# Mutating a nanobody against a LytT family response regulator

Our target is a two-component system LytT family response regulator from Arcicella.

Target sequence: MSNLIAHRDALLTVDSKRNIALFIDRIIMLKGEGNYTLFHLRDGKAKMFAHCINTYEEILQAKGFLRVHKSFMVNPQYVIDYNSDDSKLVLQNNLTASVSRRRKGILKEV

Starting nanobody, numbered sequentially along the chain: EVQLVESGGGLVQAGGSLRLSCVASGITRRSPSMAWYRQPPGNERDWVATILGSALQYADSVKGRFTVSRDNAKNTLYLQMNSLEPEDTATYYCWDAYYPIWGQGTLVTVSS

The predicted pose of the binder on its target:
Amino acid sequence: MSNLIAHRDALLTVDSKRNIALFIDRIIMLKGEGNYTLFHLRDGKAKMFAHCINTYEEILQAKGFLRVHKSFMVNPQYVIDYNSDDSKLVLQNNLTASVSRRRKGILKEV
Amino acid sequence: EVQLVESGGGLVQAGGSLRLSCVASGITRRSPSMAWYRQPPGNERDWVATILGSALQYADSVKGRFTVSRDNAKNTLYLQMNSLEPEDTATYYCWDAYYPIWGQGTLVTVSS
Repeated sequence: MSNLIAHRDALLTVDSKRNIALFIDRIIMLKGEGNYTLFHLRDGKAKMFAHCINTYEEILQAKGFLRVHKSFMVNPQYVIDYNSDDSKLVLQNNLTASVSRRRKGILKEV
Repeated sequence: EVQLVESGGGLVQAGGSLRLSCVASGITRRSPSMAWYRQPPGNERDWVATILGSALQYADSVKGRFTVSRDNAKNTLYLQMNSLEPEDTATYYCWDAYYPIWGQGTLVTVSS
């Protein structure tokens, strides 16, 4: 069946005051909403925390996430398709992320 | 059924080079996102490199030494590893996000 290999998951602290962290490899994408960030998770849940998306950018880029829009970071592990007509990435769980005009060049030949 | 098969691992001295291959079979469509991960002995699996369209991303520990690429005609993902160090010793896994599926891995051992 699956070639899933057990490994120690890296954690991202999303709310240090409440000691809340998320497993990085279970995050599908981030959506920035003003001073908040909405995290879409592999299990289908979405969780919002009171930090802008920029707060997480450096840490998540080091783990392979891509900032594709001022309001979106995506985990390429969950990217299923790219619709060039709308400039949208399609991710697992029927999620989509817009790709800004400045960042379209990173996805040509998809 | 879809399979990913890695190859090219082996024993190499520090400073040496290896090229890993990951051949996809049974696919009906080229995946937009593929990646290499590695699992050092006794440690967690860690991300190495991703290709998504023309976007290439590398872990800081391998930047400038490793190059990910793919040959769509052969359905093959490559990882060129140069200037290898003992800490690069790991089982290397290919990941295809579209299906999704992991390969079974190929062992790379870098001796000092």

Every structure and every change in binding here comes from computation, not measurement.

## S33Q

We begin in the nanobody's CDR1, where Ser33 hydrogen bonds to the backbone of the target's Pro76. Replacing it with glutamine is predicted to weaken binding severely. The mutant has no reliable docked position, perhaps because the longer side chain cannot fit where serine does. We keep the starting design as the parent, the best so far, on which each mutant is built.

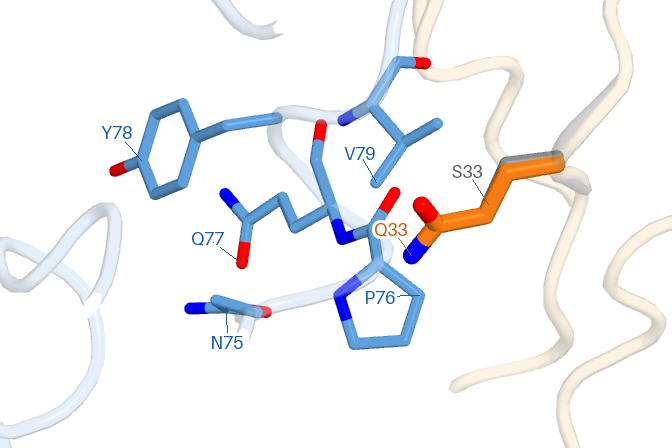
S33Q laid onto the parent's pose near target Asn75 to Val79, with the old side chain gray, the new one orange and target residues blue. Only one of the repeated predictions is pictured each time, with dashes for its possible hydrogen bonds; the discussion ignores those that don't recur across predictions.

## R29V

Arg29, also in CDR1, forms a salt bridge with the target's Asp81. With valine here, predicted binding is about the same. Valine makes no lasting contact, so the bridge seems to contribute little. The parent stays.

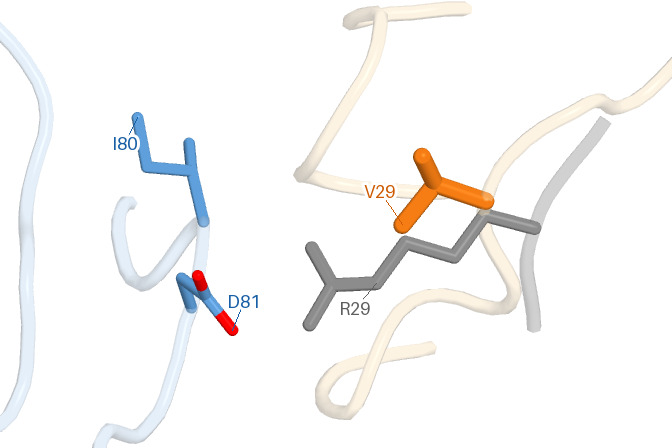
R29V beside target Ile80 and Asp81.

## S33N+S54G

Now we change two serines: Ser33, the partner of target Pro76, and Ser54 in CDR2, which hydrogen bonds to the backbone of target Gly105, Ile106 and Lys108. The pair badly underperforms in silico and is dropped. No dependable complex emerges, and this mutant alone cannot tell us which mutation is responsible.

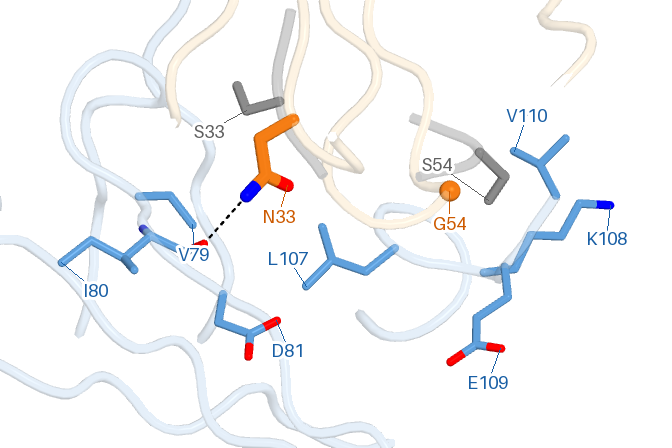
S33N+S54G with target Val79 to Asp81 and Leu107 to Val110.

## S33N

What about asparagine alone at Ser33, facing the backbone of target Pro76? This is a far poorer predicted binder, again without a convincing pose. So S33N is enough to account for the double mutant's decline. Asparagine can hydrogen bond, but probably has the wrong size or geometry here. We keep serine.

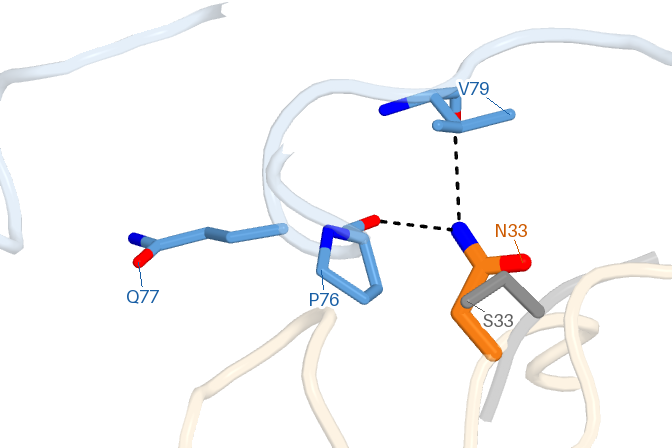
S33N near target Pro76, Gln77 and Val79.

## L52M

Leu52 in CDR2 rests against the target's hydrophobic Leu66, Val79 and Leu107. Methionine leaves predicted binding essentially unchanged. It keeps Val79 and Leu107 and trades Leu66 for Leu89, apparently an even exchange on a surface that accepts either nonpolar chain. Leucine stays.

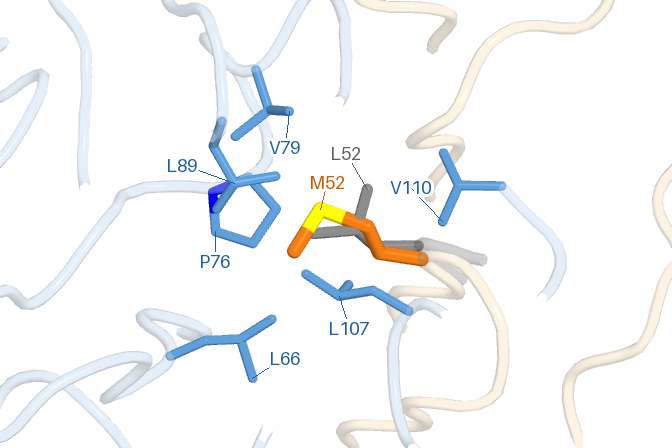
L52M among target Leu66, Val79, Leu89 and Leu107.

## Y98F

In CDR3, Tyr98 lies against the target's Ile80, and phenylalanine removes just its hydroxyl. The mutant performs on a par with the parent in silico. The ring still meets Ile80, which suggests the hydroxyl does little. We do not adopt the change.

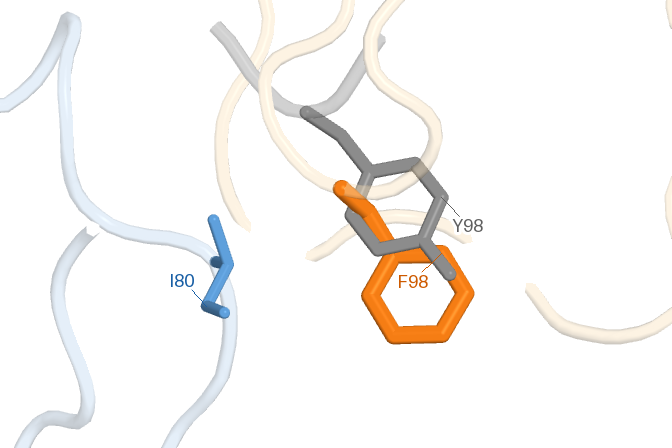
Y98F next to target Ile80.

## S54A

Alanine takes the hydroxyl off Ser54, which bonds to the backbone of target Gly105, Ile106 and Lys108. Predicted binding hardly moves. Alanine only grazes target Ile106 to Glu109, so those hydrogen bonds look dispensable, perhaps because water can replace them. The parent is retained.

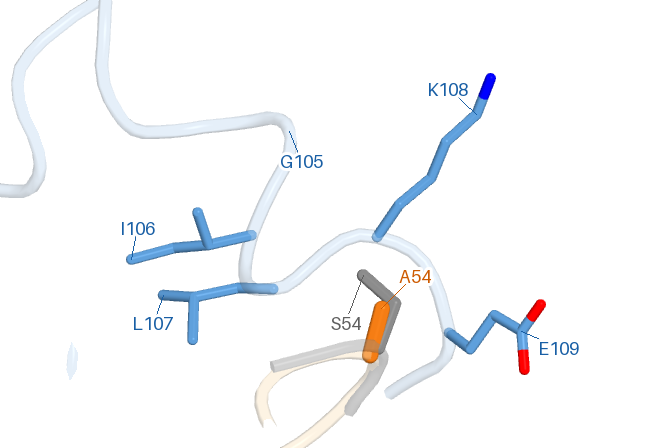
S54A alongside target Gly105 to Glu109.

## S33G

Here we remove the side chain of Ser33, the one that reaches the backbone of target Pro76. Glycine is predicted to diminish binding sharply, and the complex has no trustworthy arrangement. Crowding cannot explain this one. With larger and smaller residues both faring poorly, we infer that the site needs a short, precisely placed hydrogen bond, so serine remains.

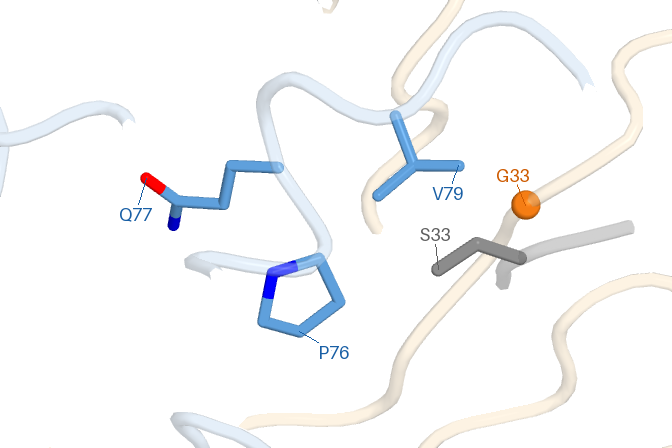
S33G near target Pro76, Gln77 and Val79.

## S54L

We put leucine in place of Ser54 and its bonds to the target backbone at Gly105, Ile106 and Lys108. In silico, the result is a draw. Leucine leans on target Lys108 and Glu109, and its backbone bonds to that of Ile106. Elsewhere, nanobody Glu44 loses target His7, and nanobody Leu52 loses target Leu66. Gains and losses may cancel, and the parent stands.

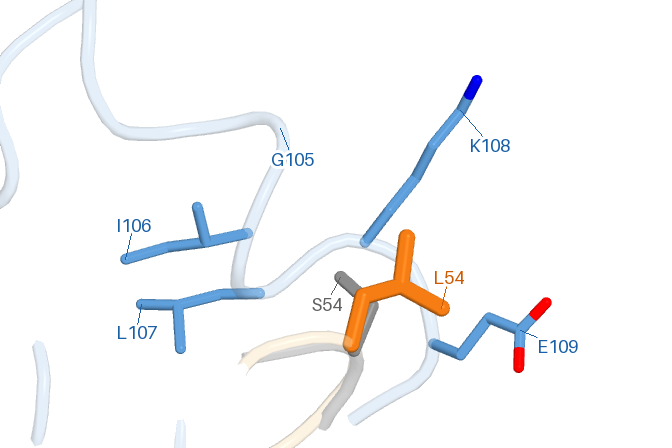
S54L alongside target Gly105 to Glu109.

## Q57N

Gln57 in CDR2 sits against the target's Leu66, and asparagine is one carbon shorter. This mutant is a comparable predicted binder. Asn57 just brushes target Leu66 and Ile106. The nanobody's Glu44 swaps target His7 for a salt bridge with Lys63, while its Tyr37 and Leu52 lose target Gln77 and Leu66, respectively. The interface seems to rearrange without net benefit, so we keep glutamine.

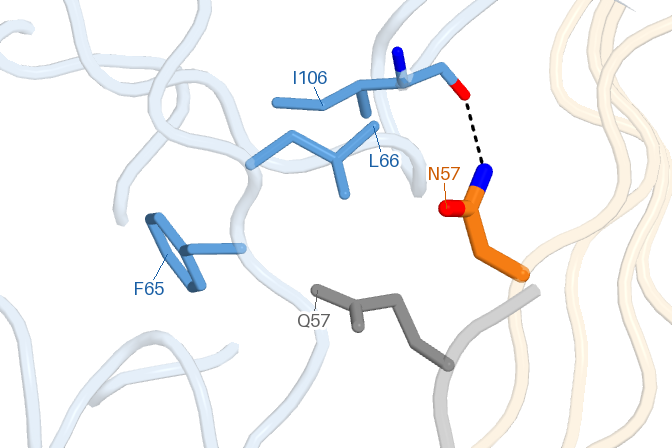
Q57N near target Phe65, Leu66 and Ile106.

## S54Q

Glutamine offers a longer polar side chain than Ser54, which reaches the backbone of target Gly105, Ile106 and Lys108. We see no real change in predicted binding. Gln54 lies against target Glu109 and hydrogen bonds to it, while nanobody Leu52 loses target Leu66. Position 54 appears indifferent to quite varied side chains, and the parent stays.

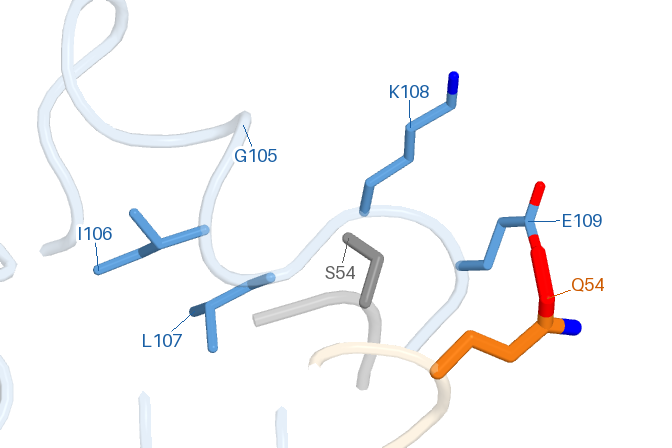
S54Q alongside target Gly105 to Glu109.

## Y98R

Back in CDR3, we exchange Tyr98, which contacts target Ile80, for arginine. This mutation is predicted to strengthen binding. Arg98 hydrogen bonds to the backbone of Ile80 and forms a salt bridge with target Asp81. Nanobody Ser54 also gains a backbone-to-backbone bond with target Ile106. The long, positive side chain probably satisfies polar groups that neither aromatic ring engaged. This is our new parent.

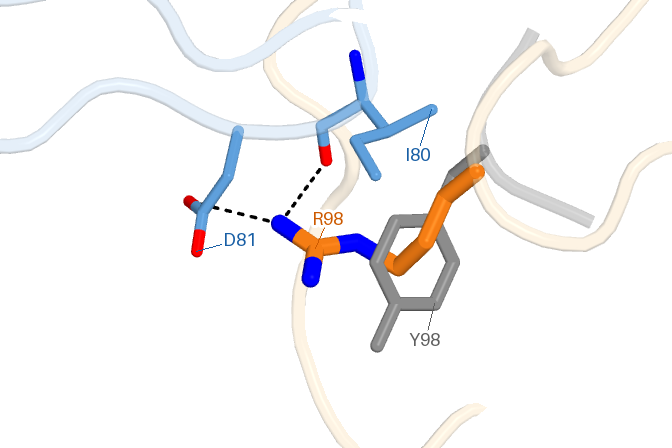
Y98R beside target Ile80 and Asp81.

## R30F

Arg30 in CDR1 has no persistent contact with the target, and we make it phenylalanine. The mutant underperforms in silico by a wide margin and is discarded. Phe30 makes no lasting contact either, but the nanobody loses the salt bridge from Arg29 to target Asp81 and the bond from Trp95 to the backbone of target Gln77. Local contacts do not explain this, though a change in loop shape might.

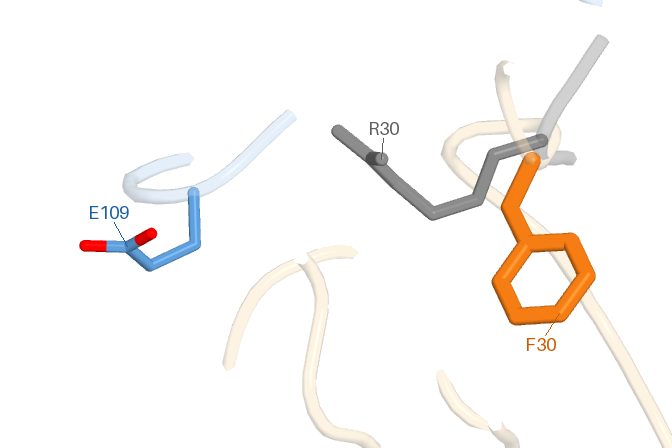
R30F with target Glu109.

## W95L+A97F

These mutations are both in CDR3. Trp95 presses against target Gln77 and hydrogen bonds to its backbone, while Ala97 lightly touches target Pro76, Gln77, Val79, Ile80 and Gln92. Together, leucine and phenylalanine are predicted to weaken binding greatly, leaving no credible pose. Leucine lacks tryptophan's ring NH, and phenylalanine may crowd the interface, but we cannot separate their effects. Neither is kept.

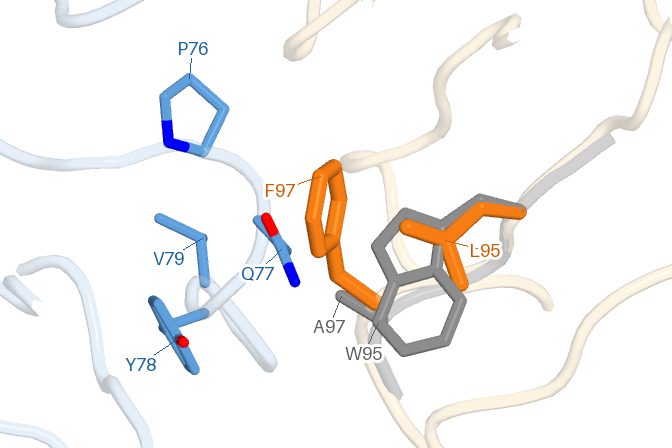
W95L+A97F laid onto the parent's pose near target Pro76 to Val79.

## S54G+P100R

In the current parent, Ser54 bonds to the backbone of target Gly105 and Ile106, while Pro100 in CDR3 has no stable target contact. Changing them to glycine and arginine is predicted to boost binding. Gly54 makes a backbone-to-backbone bond with target Leu107, and Arg100 reaches target Gln92. Nanobody Gln57 gains a hydrogen bond to the backbone of target Phe65, nanobody Asn72 gains one to target Glu109, and Arg98 now rests on target Ile80. Glycine's flexibility, arginine's reach or both could be responsible. We carry the pair forward.

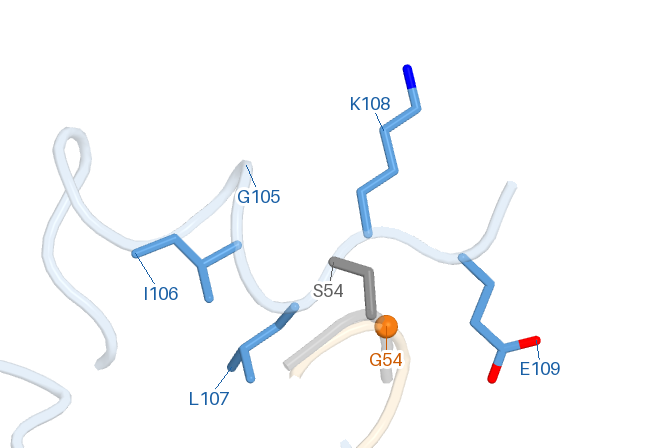
S54G, one mutation of the pair, alongside target Gly105 to Glu109.

## R29S

We return to Arg29 and its salt bridge with target Asp81, this time with serine. Predicted binding stays level. Serine holds no regular contact, so as with valine, the bridge looks optional. The parent keeps its arginine.

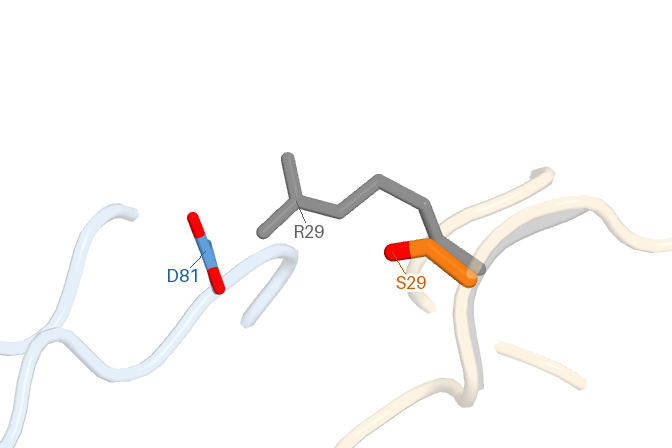
R29S near target Asp81.

## G53L

Gly53 in CDR2 only skims target Leu107 and Glu109, and leucine gives it a side chain. This mutant outperforms the parent in silico. Leu53 nestles against target Tyr82 and Leu107, while nanobody Pro32 gains target Val79 and nanobody Ala55 gains Leu107. Hydrogen bonds from Ala55 to target Ile106 and from Asn72 to target Glu109 disappear. Covering more hydrophobic surface probably outweighs those losses, and we keep the mutation.

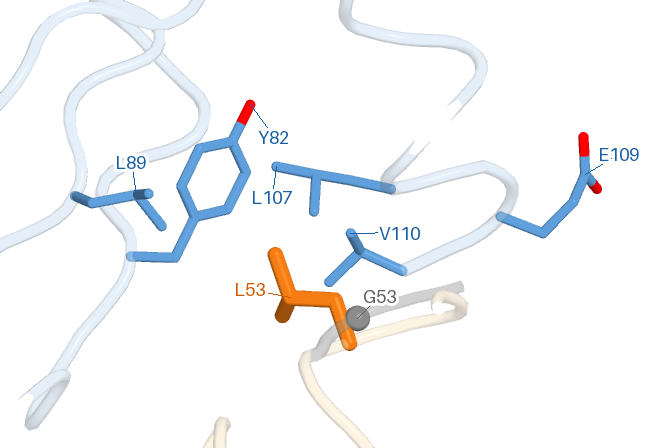
G53L among target Tyr82, Leu89, Leu107, Glu109 and Val110.

## G53L+S54G+Y98R+P100R

Our best design carries these four mutations. It is a far better predicted binder than the starting nanobody, and its interface is modelled with confidence.

Final sequence: EVQLVESGGGLVQAGGSLRLSCVASGITRRSPSMAWYRQPPGNERDWVATILLGALQYADSVKGRFTVSRDNAKNTLYLQMNSLEPEDTATYYCWDARYRIWGQGTLVTVSS

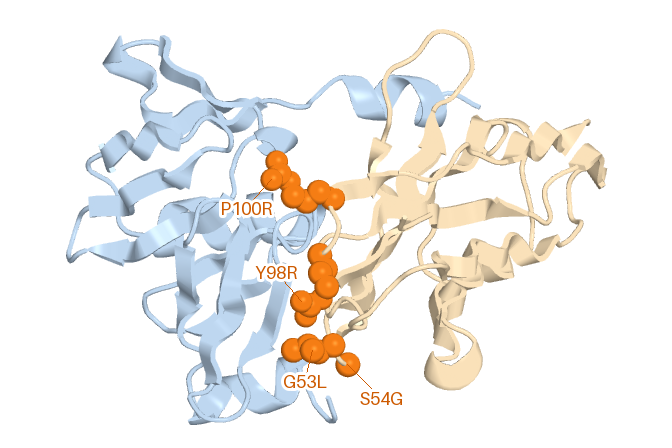
The final complex, with the target pale blue, the nanobody pale orange and side chains that differ from the start as orange spheres.

So what does this target want? The predictions favor short hydrogen bonds to its exposed backbone, above all from nanobody Ser33 to target Pro76. Nanobody Trp95 and Tyr37 hold neighboring Gln77, though neither is tested alone.

They also favor nonpolar side chains in CDR2: leucine or methionine at 52 against target Val79 and Leu107, and leucine at 53 against target Tyr82 and Leu107. In CDR3, arginine at 98 suits target Ile80 and Asp81 better than an aromatic ring. Arg100, which hydrogen bonds to target Gln92 in the final model, is supported only together with Gly54.

Nanobody positions 29 and 54 tolerate varied side chains. The changes to avoid, by these predictions, are glutamine, asparagine or glycine at 33, the W95L+A97F pair, and phenylalanine at 30, even though that position has no steady hold on the target.